The starting design is a nanobody modelled against a GNAT family acetyltransferase from Cuneatibacter caecimuris. All structures and binding changes described here are computational predictions, not experimental observations.

Target sequence: MNVIGLITEENIIWAARIHSASWKESHKEICSEPFLERHTVDSQIQYIQKEISRGKKFYMLTDGEPVGIISVDVNLIENLYVLPEQQRKGYGTSLLRWAVSRCSGIPTLWILSTNTAARCLYEKEGFRLTGKIHPLSETLTELEMAMHTAKRRILL

Starting nanobody: QVQLQESGGGLVQAGGSLRLSCAGSGRTDGILIMAWFRQAPGKEREFVSSINWDRGSTVYRDSVKGRFTIARDNAANAVYLQMNSLKPEDTAVYYCAAYDADSGRTYWGQGTQVTVSS

Residues are numbered sequentially along each chain, not by an antibody scheme. In the nanobody's CDR3, Y99 rests against target L112, L136 and E142, while A101, D102 and S103 meet target H19, W23, H39 and Y47. CDR1 and CDR2 reach both the target's C31 to F35 stretch and its loop from L136 to L140. The framework also takes part, with F37, F47 and W108 covering target H134 and P135. Each variant is made from, and compared with, the best design so far, called the incumbent.

## Variant 1: L32M/S103T

L32 in CDR1 lies against target C31 and F35, and S103 in CDR3 touches target Y47. With L32M/S103T, predicted affinity decreases, and the starting design stays. The variant cannot be placed reliably on the target, so there are no contacts to show whether the flexible methionine or the branched threonine is responsible.

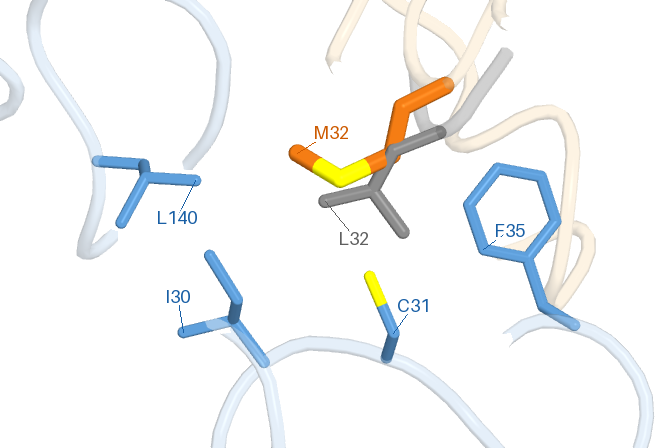
L32M is shown by target I30, C31, F35 and L140, with the old side chain gray, the new one orange and target residues blue. Each close-up shows one of several predicted models, with close polar atoms joined by dashes; the text goes by what most predictions agree on, which may be fewer bonds.

## Variant 2: I33H/R55L

I33 in CDR1 contacts target L136 and L140, while R55 in CDR2 hydrogen-bonds to the backbone of target C31. I33H/R55L is expected to be a weaker binder and is dropped. Its placement is uncertain. A polar histidine may suit the leucine patch poorly, and L55 cannot make side-chain hydrogen bonds, but the effects are not separable.

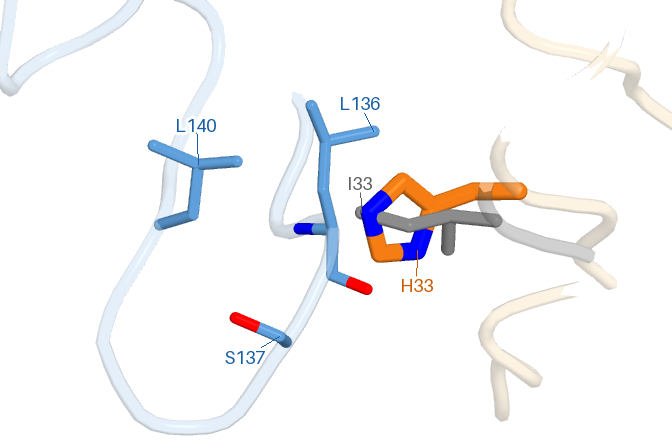
I33H is shown with target L136, S137 and L140.

## Variant 3: I33T/Y99S

I33T/Y99S puts small hydroxyl side chains in place of two residues that together cover target L112, L136, L140 and E142. Predicted affinity decreases sharply, and neither mutation is kept. No dependable binding arrangement emerges, plausibly because too little nonpolar surface remains to meet the target's leucines.

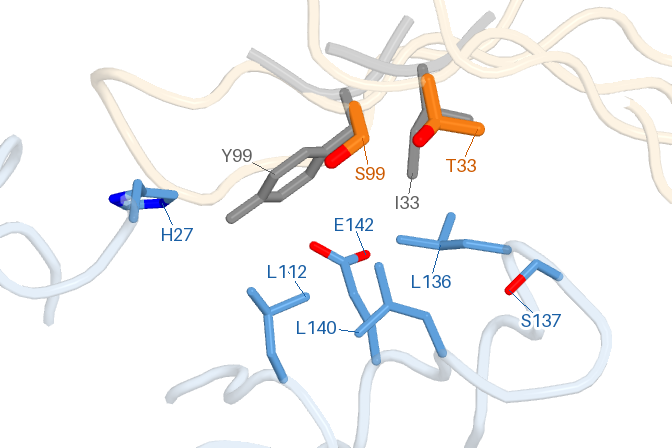
Y99S and I33T appear with target H27, L112, L136, S137, L140 and E142.

## Variant 4: D102W

D102 in CDR3 hydrogen-bonds to target H39 and, through its backbone, to target H19. D102W is expected to enhance affinity, and this variant becomes the incumbent.

The tryptophan keeps the backbone bond and lies against target W23, H39 and S43. Its broad ring probably fills this partly aromatic site better than a short, charged aspartate. Elsewhere, binder D29 gains a backbone hydrogen bond to target R38, and binder T106 meets target H134. Binder A101 loses its packing against target W23, and binder R105 its salt bridge to target E78.

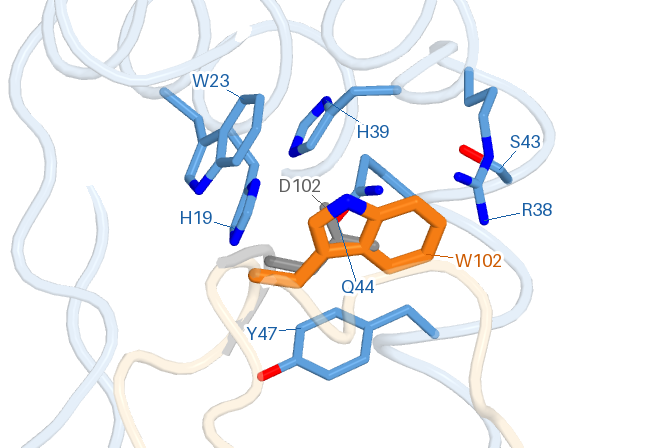
D102W is shown among target H19, W23, R38, H39, S43, Q44 and Y47.

## Variant 5: A101L

A101 in CDR3 makes a backbone hydrogen bond to target W23. Enlarging it by A101L is expected to reduce affinity, so alanine stays. Leucine retains the bond and adds contact with target W23 and H27, but binder L32 loses touch with target C31. The extra bulk may disturb the neighbouring loop's fit: new contacts can cost more than they bring.

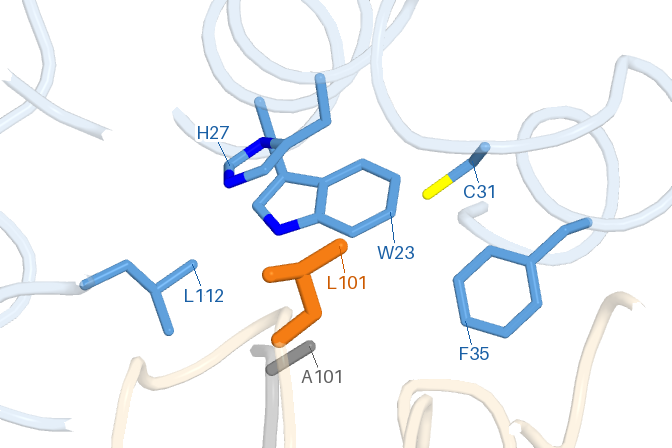
A101L appears with target W23, H27, C31, F35 and L112.

## Variant 6: Y99S

Y99S, now alone, removes the CDR3 ring that sits against target L112, L136 and E142. The variant is expected to be a much weaker binder and is discarded. It has no reliable position on the target, suggesting that the tyrosine anchors the interface. This mutation could account for the result of variant 3 without any contribution from I33T.

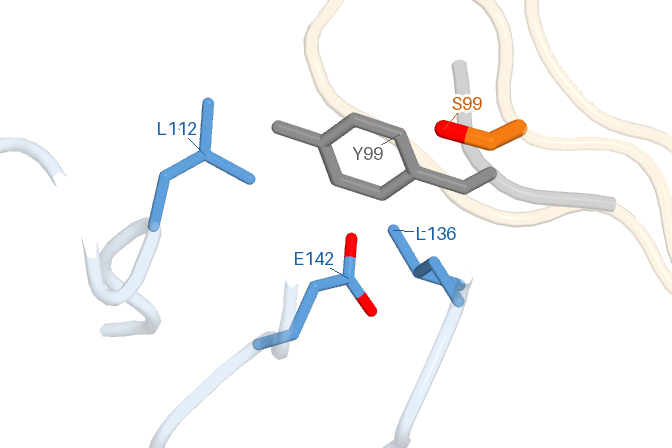
Y99S is shown with target L112, L136 and E142.

## Variant 7: N52D/W102S

N52 in CDR2 makes no persistent target contact, whereas W102 engages target H19, W23, H39 and S43. N52D/W102S is expected to reduce affinity greatly, and the incumbent stands. The modelled complex is too uncertain to inspect. Loss of the tryptophan's packing is the likelier cause, although the pair does not isolate it.

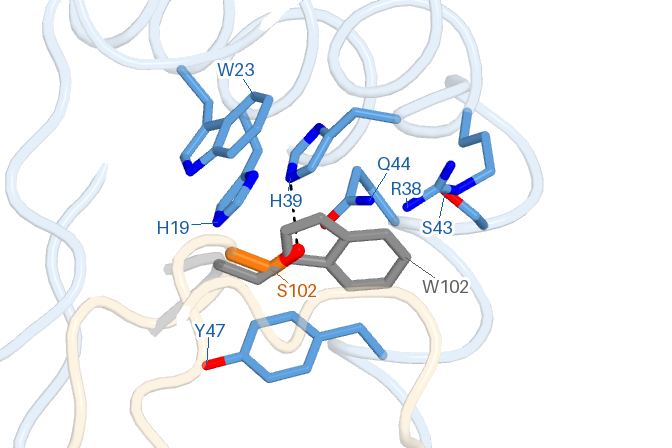
W102S is shown among target H19, W23, R38, H39, S43, Q44 and Y47.

## Variant 8: R27L

In the incumbent, R27 in CDR1 leans on target Y47. R27L leaves predicted affinity about the same and is not adopted. Leucine finds no lasting target contact, which suggests that the arginine's contact contributes little here.

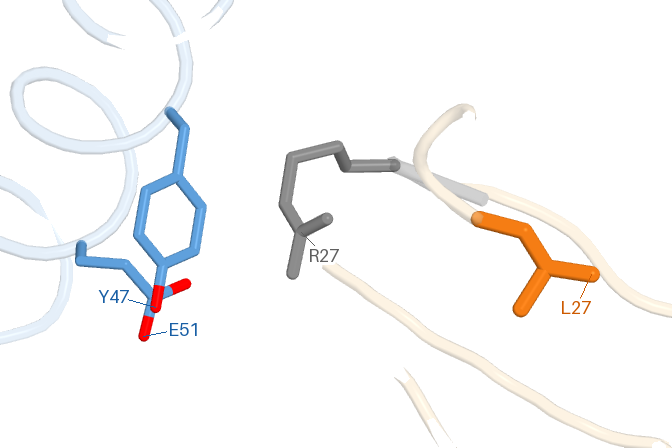
R27L appears with target Y47 and E51.

## Variant 9: A101I/W102D

A101I/W102D enlarges the alanine whose backbone bonds to target W23, and restores aspartate where tryptophan covers target W23, H39 and S43. Predicted affinity decreases, and both mutations are set aside.

Isoleucine keeps the backbone bond and reaches target W23, H27, I30 and F35. Aspartate hydrogen-bonds to target H39 and touches Y47, but lacks the contacts with H19, W23 and S43. Binder R105 regains its salt bridge to target E78, while binder T106 leaves target H134. Losing the large ring, crowding position 101, or both may outweigh the added contacts.

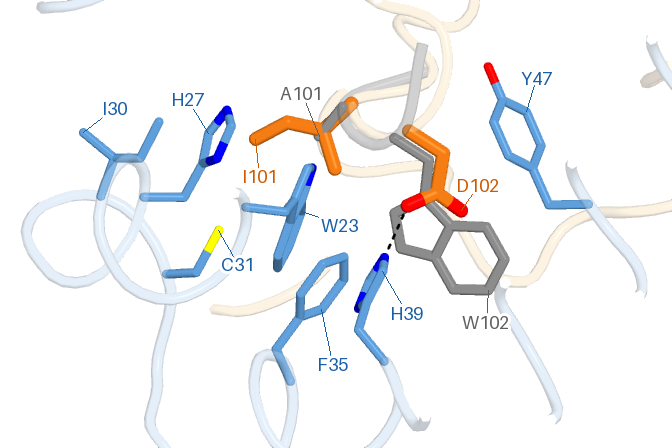
W102D and A101I appear with target W23, H27, I30, C31, F35, H39 and Y47.

## Variant 10: A101K

A101K places a long, positive side chain on the residue that bonds through its backbone to target W23. Predicted affinity decreases steeply, so alanine remains. The model finds no convincing placement. As with leucine and isoleucine, size may be a problem, probably compounded by burying a charge in largely nonpolar surroundings.

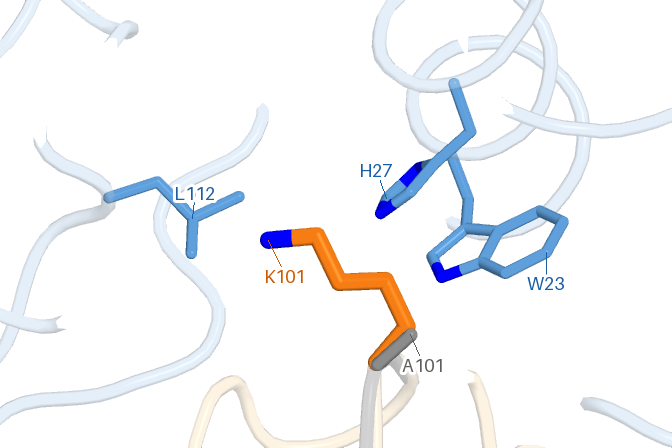
A101K is shown with target W23, H27 and L112.

## Variant 11: R27G

R27G removes the CDR1 side chain that rests on target Y47. Predicted affinity is essentially unchanged, and the incumbent keeps arginine. Glycine only grazes target K50. Together with R27L, this suggests that the interface depends little on this side chain.

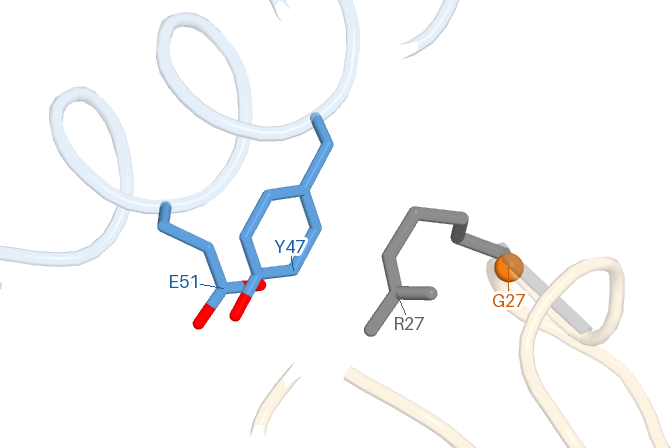
R27G appears with target Y47 and E51.

## Variant 12: D29S/R55F

The backbone of D29 in CDR1 hydrogen-bonds to target R38, while R55 bonds to the backbone of target C31 and touches S32. D29S/R55F is expected to bind about as well as the incumbent and is not carried forward.

Serine merely brushes target F35 and R38, phenylalanine lies against target C31 and S32, and binder T106 loses contact with target H134. The ring's packing may offset the missing hydrogen bonds, or those bonds may matter little.

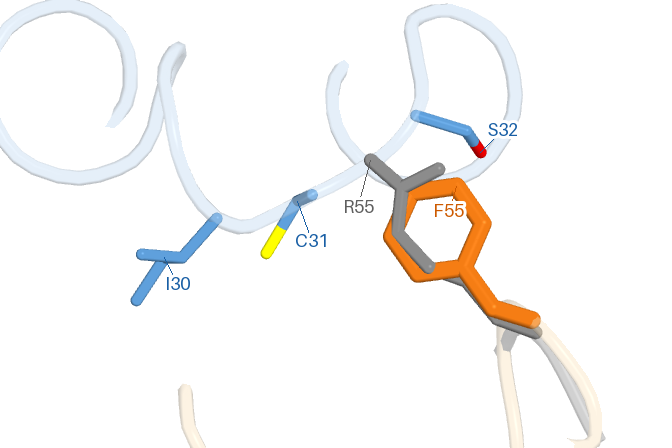
R55F is shown with target I30, C31 and S32.

## Variant 13: G30S/S103P

G30 in CDR1 just reaches target F35, and S103 in CDR3 sits against target Y47. With G30S/S103P, predicted affinity increases, and both mutations join W102 in the new incumbent.

The contacts do not explain the gain: each new residue touches what its predecessor did, and binder T106 loses contact with target H134. Proline restricts the backbone, as does replacing glycine, so the loops may be held closer to their bound shapes. Neither mutation can be credited alone.

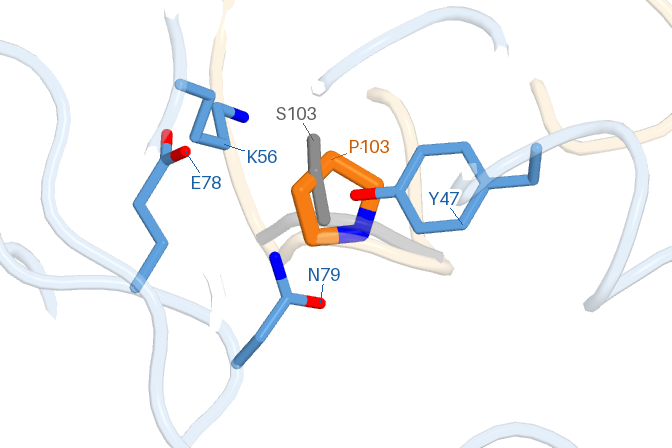
S103P appears with target Y47, K56, E78 and N79.

## Variant 14: R55H/Y99R

R55 hydrogen-bonds to the backbone of target C31, and Y99 covers target L112, L136 and E142. R55H/Y99R is expected to be a far weaker binder and is rejected. No trustworthy complex results. Arginine could in principle pair with target E142, but it probably cannot replace an aromatic ring against the leucines. R55H may also contribute.

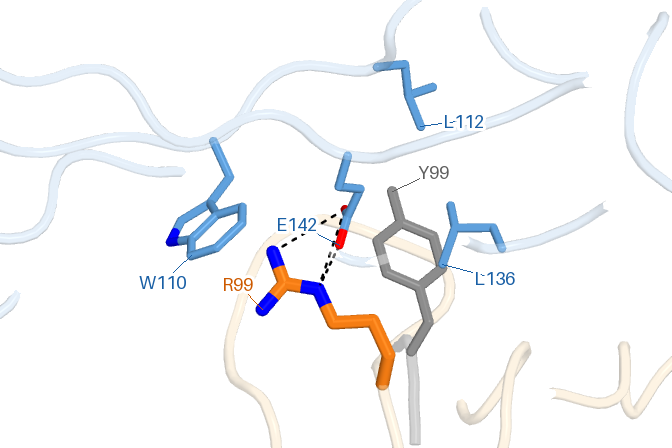
Y99R is shown with target W110, L112, L136 and E142.

## Variant 15: M34R/N52D

Neither M34 in CDR1 nor N52 in CDR2 is in consistent contact with the target. M34R/N52D is expected to be a stronger binder and takes over as the incumbent.

The new residues also lack stable target contacts, but others shift. Binder D29 now packs against target R38, and binder R55 bonds to the backbone of target I30 and rests on C31. The effect is presumably indirect, perhaps through the new opposite charges adjusting the loops, and cannot be assigned to either mutation. N52D is tolerated in this setting, which further implicates W102S in variant 7.

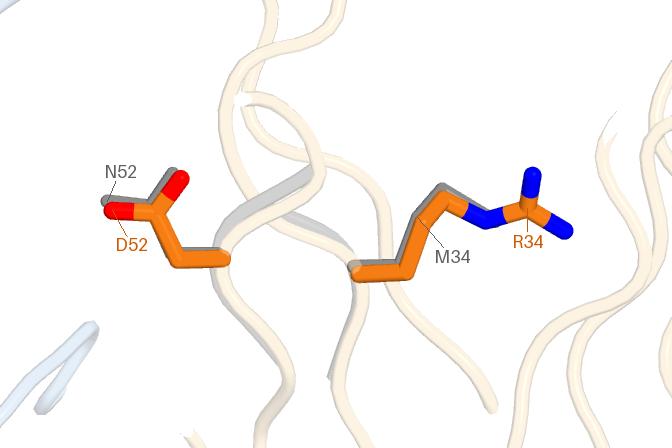
M34R and N52D are shown, with no target residue near enough to draw.

## Variant 16: R55L/W102L

R55 now engages target I30, C31 and S32, and W102 spreads across target W23, H39, S43, Q44 and Y47. R55L/W102L is expected to reduce affinity, leaving the incumbent in place.

L55 only skims target S32. L102 retains target W23, H39 and Y47 but misses S43 and Q44, and binder D29 stops packing against target R38. Both leucines appear too short to match the residues they replace, though their shares of the loss are unknown.

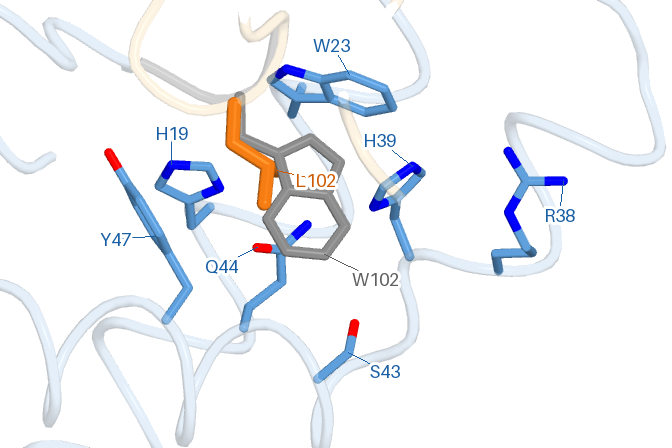
W102L is shown among target H19, W23, R38, H39, S43, Q44 and Y47.

## Variant 17: I31L/Y99E

I31 in CDR1 makes marginal contact with target F35, while Y99 still lies on target L112, L136 and E142. Predicted affinity decreases greatly with I31L/Y99E, and the pair is dropped. The variant cannot be positioned with confidence. I31L is conservative, so glutamate is the likelier cause: it removes the ring and brings a negative charge near the target's leucines and acidic E142.

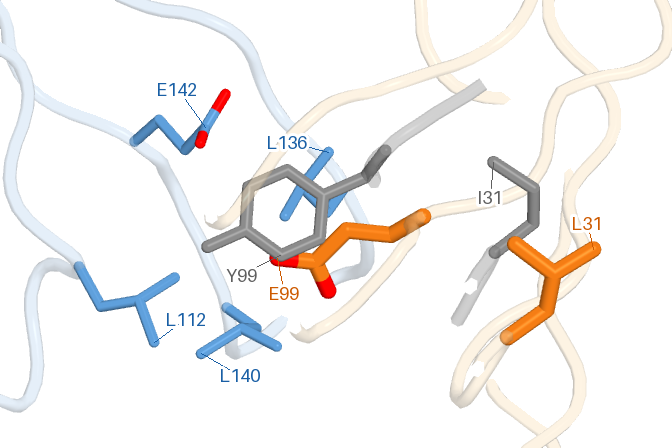
Y99E and I31L appear with target L112, L136, L140 and E142.

## What the target wants from a binder

The best design overall is variant 15, which carries G30S/M34R/N52D/D102W/S103P. It is expected to be a much stronger binder than the starting nanobody, and its interface is modelled with moderate confidence.

Final nanobody: QVQLQESGGGLVQAGGSLRLSCAGSGRTDSILIRAWFRQAPGKEREFVSSIDWDRGSTVYRDSVKGRFTIARDNAANAVYLQMNSLKPEDTAVYYCAAYDAWPGRTYWGQGTQVTVSS

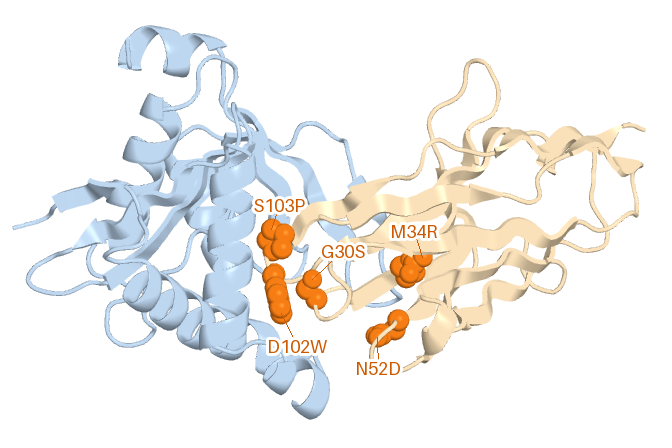
The final complex is shown with the target pale blue, the binder pale orange and the side chains that differ from the start as orange spheres.

The predictions favor large aromatic anchors in CDR3: tyrosine at 99 against target L112, L136 and E142, and tryptophan at 102 across target W23, H39, S43, Q44 and Y47. Between them they favor a small alanine at 101, its backbone bonded to target W23. They also favor S30 with P103, and R34 with D52, though only as pairs and possibly through loop shape.

Around this core, the modelled binder keeps nonpolar L32 against target C31 and F35, and I33 against target L136. Its D54 and R55 hydrogen-bond to the target's I30 to S32 stretch, although phenylalanine at 55 is tolerated alongside D29S. The framework aromatics over target H134 and P135, and the salt bridges from binder R105 to target D73 and E78, are present but untested by mutation. Binder R27 ends up paired with target E51, yet proved replaceable in an earlier incumbent.

The predictions argue against small or charged residues at 99, bulk or positive charge at 101, and, on the evidence of paired mutations, smaller side chains at 102. Extra contacts alone are not enough to raise predicted affinity.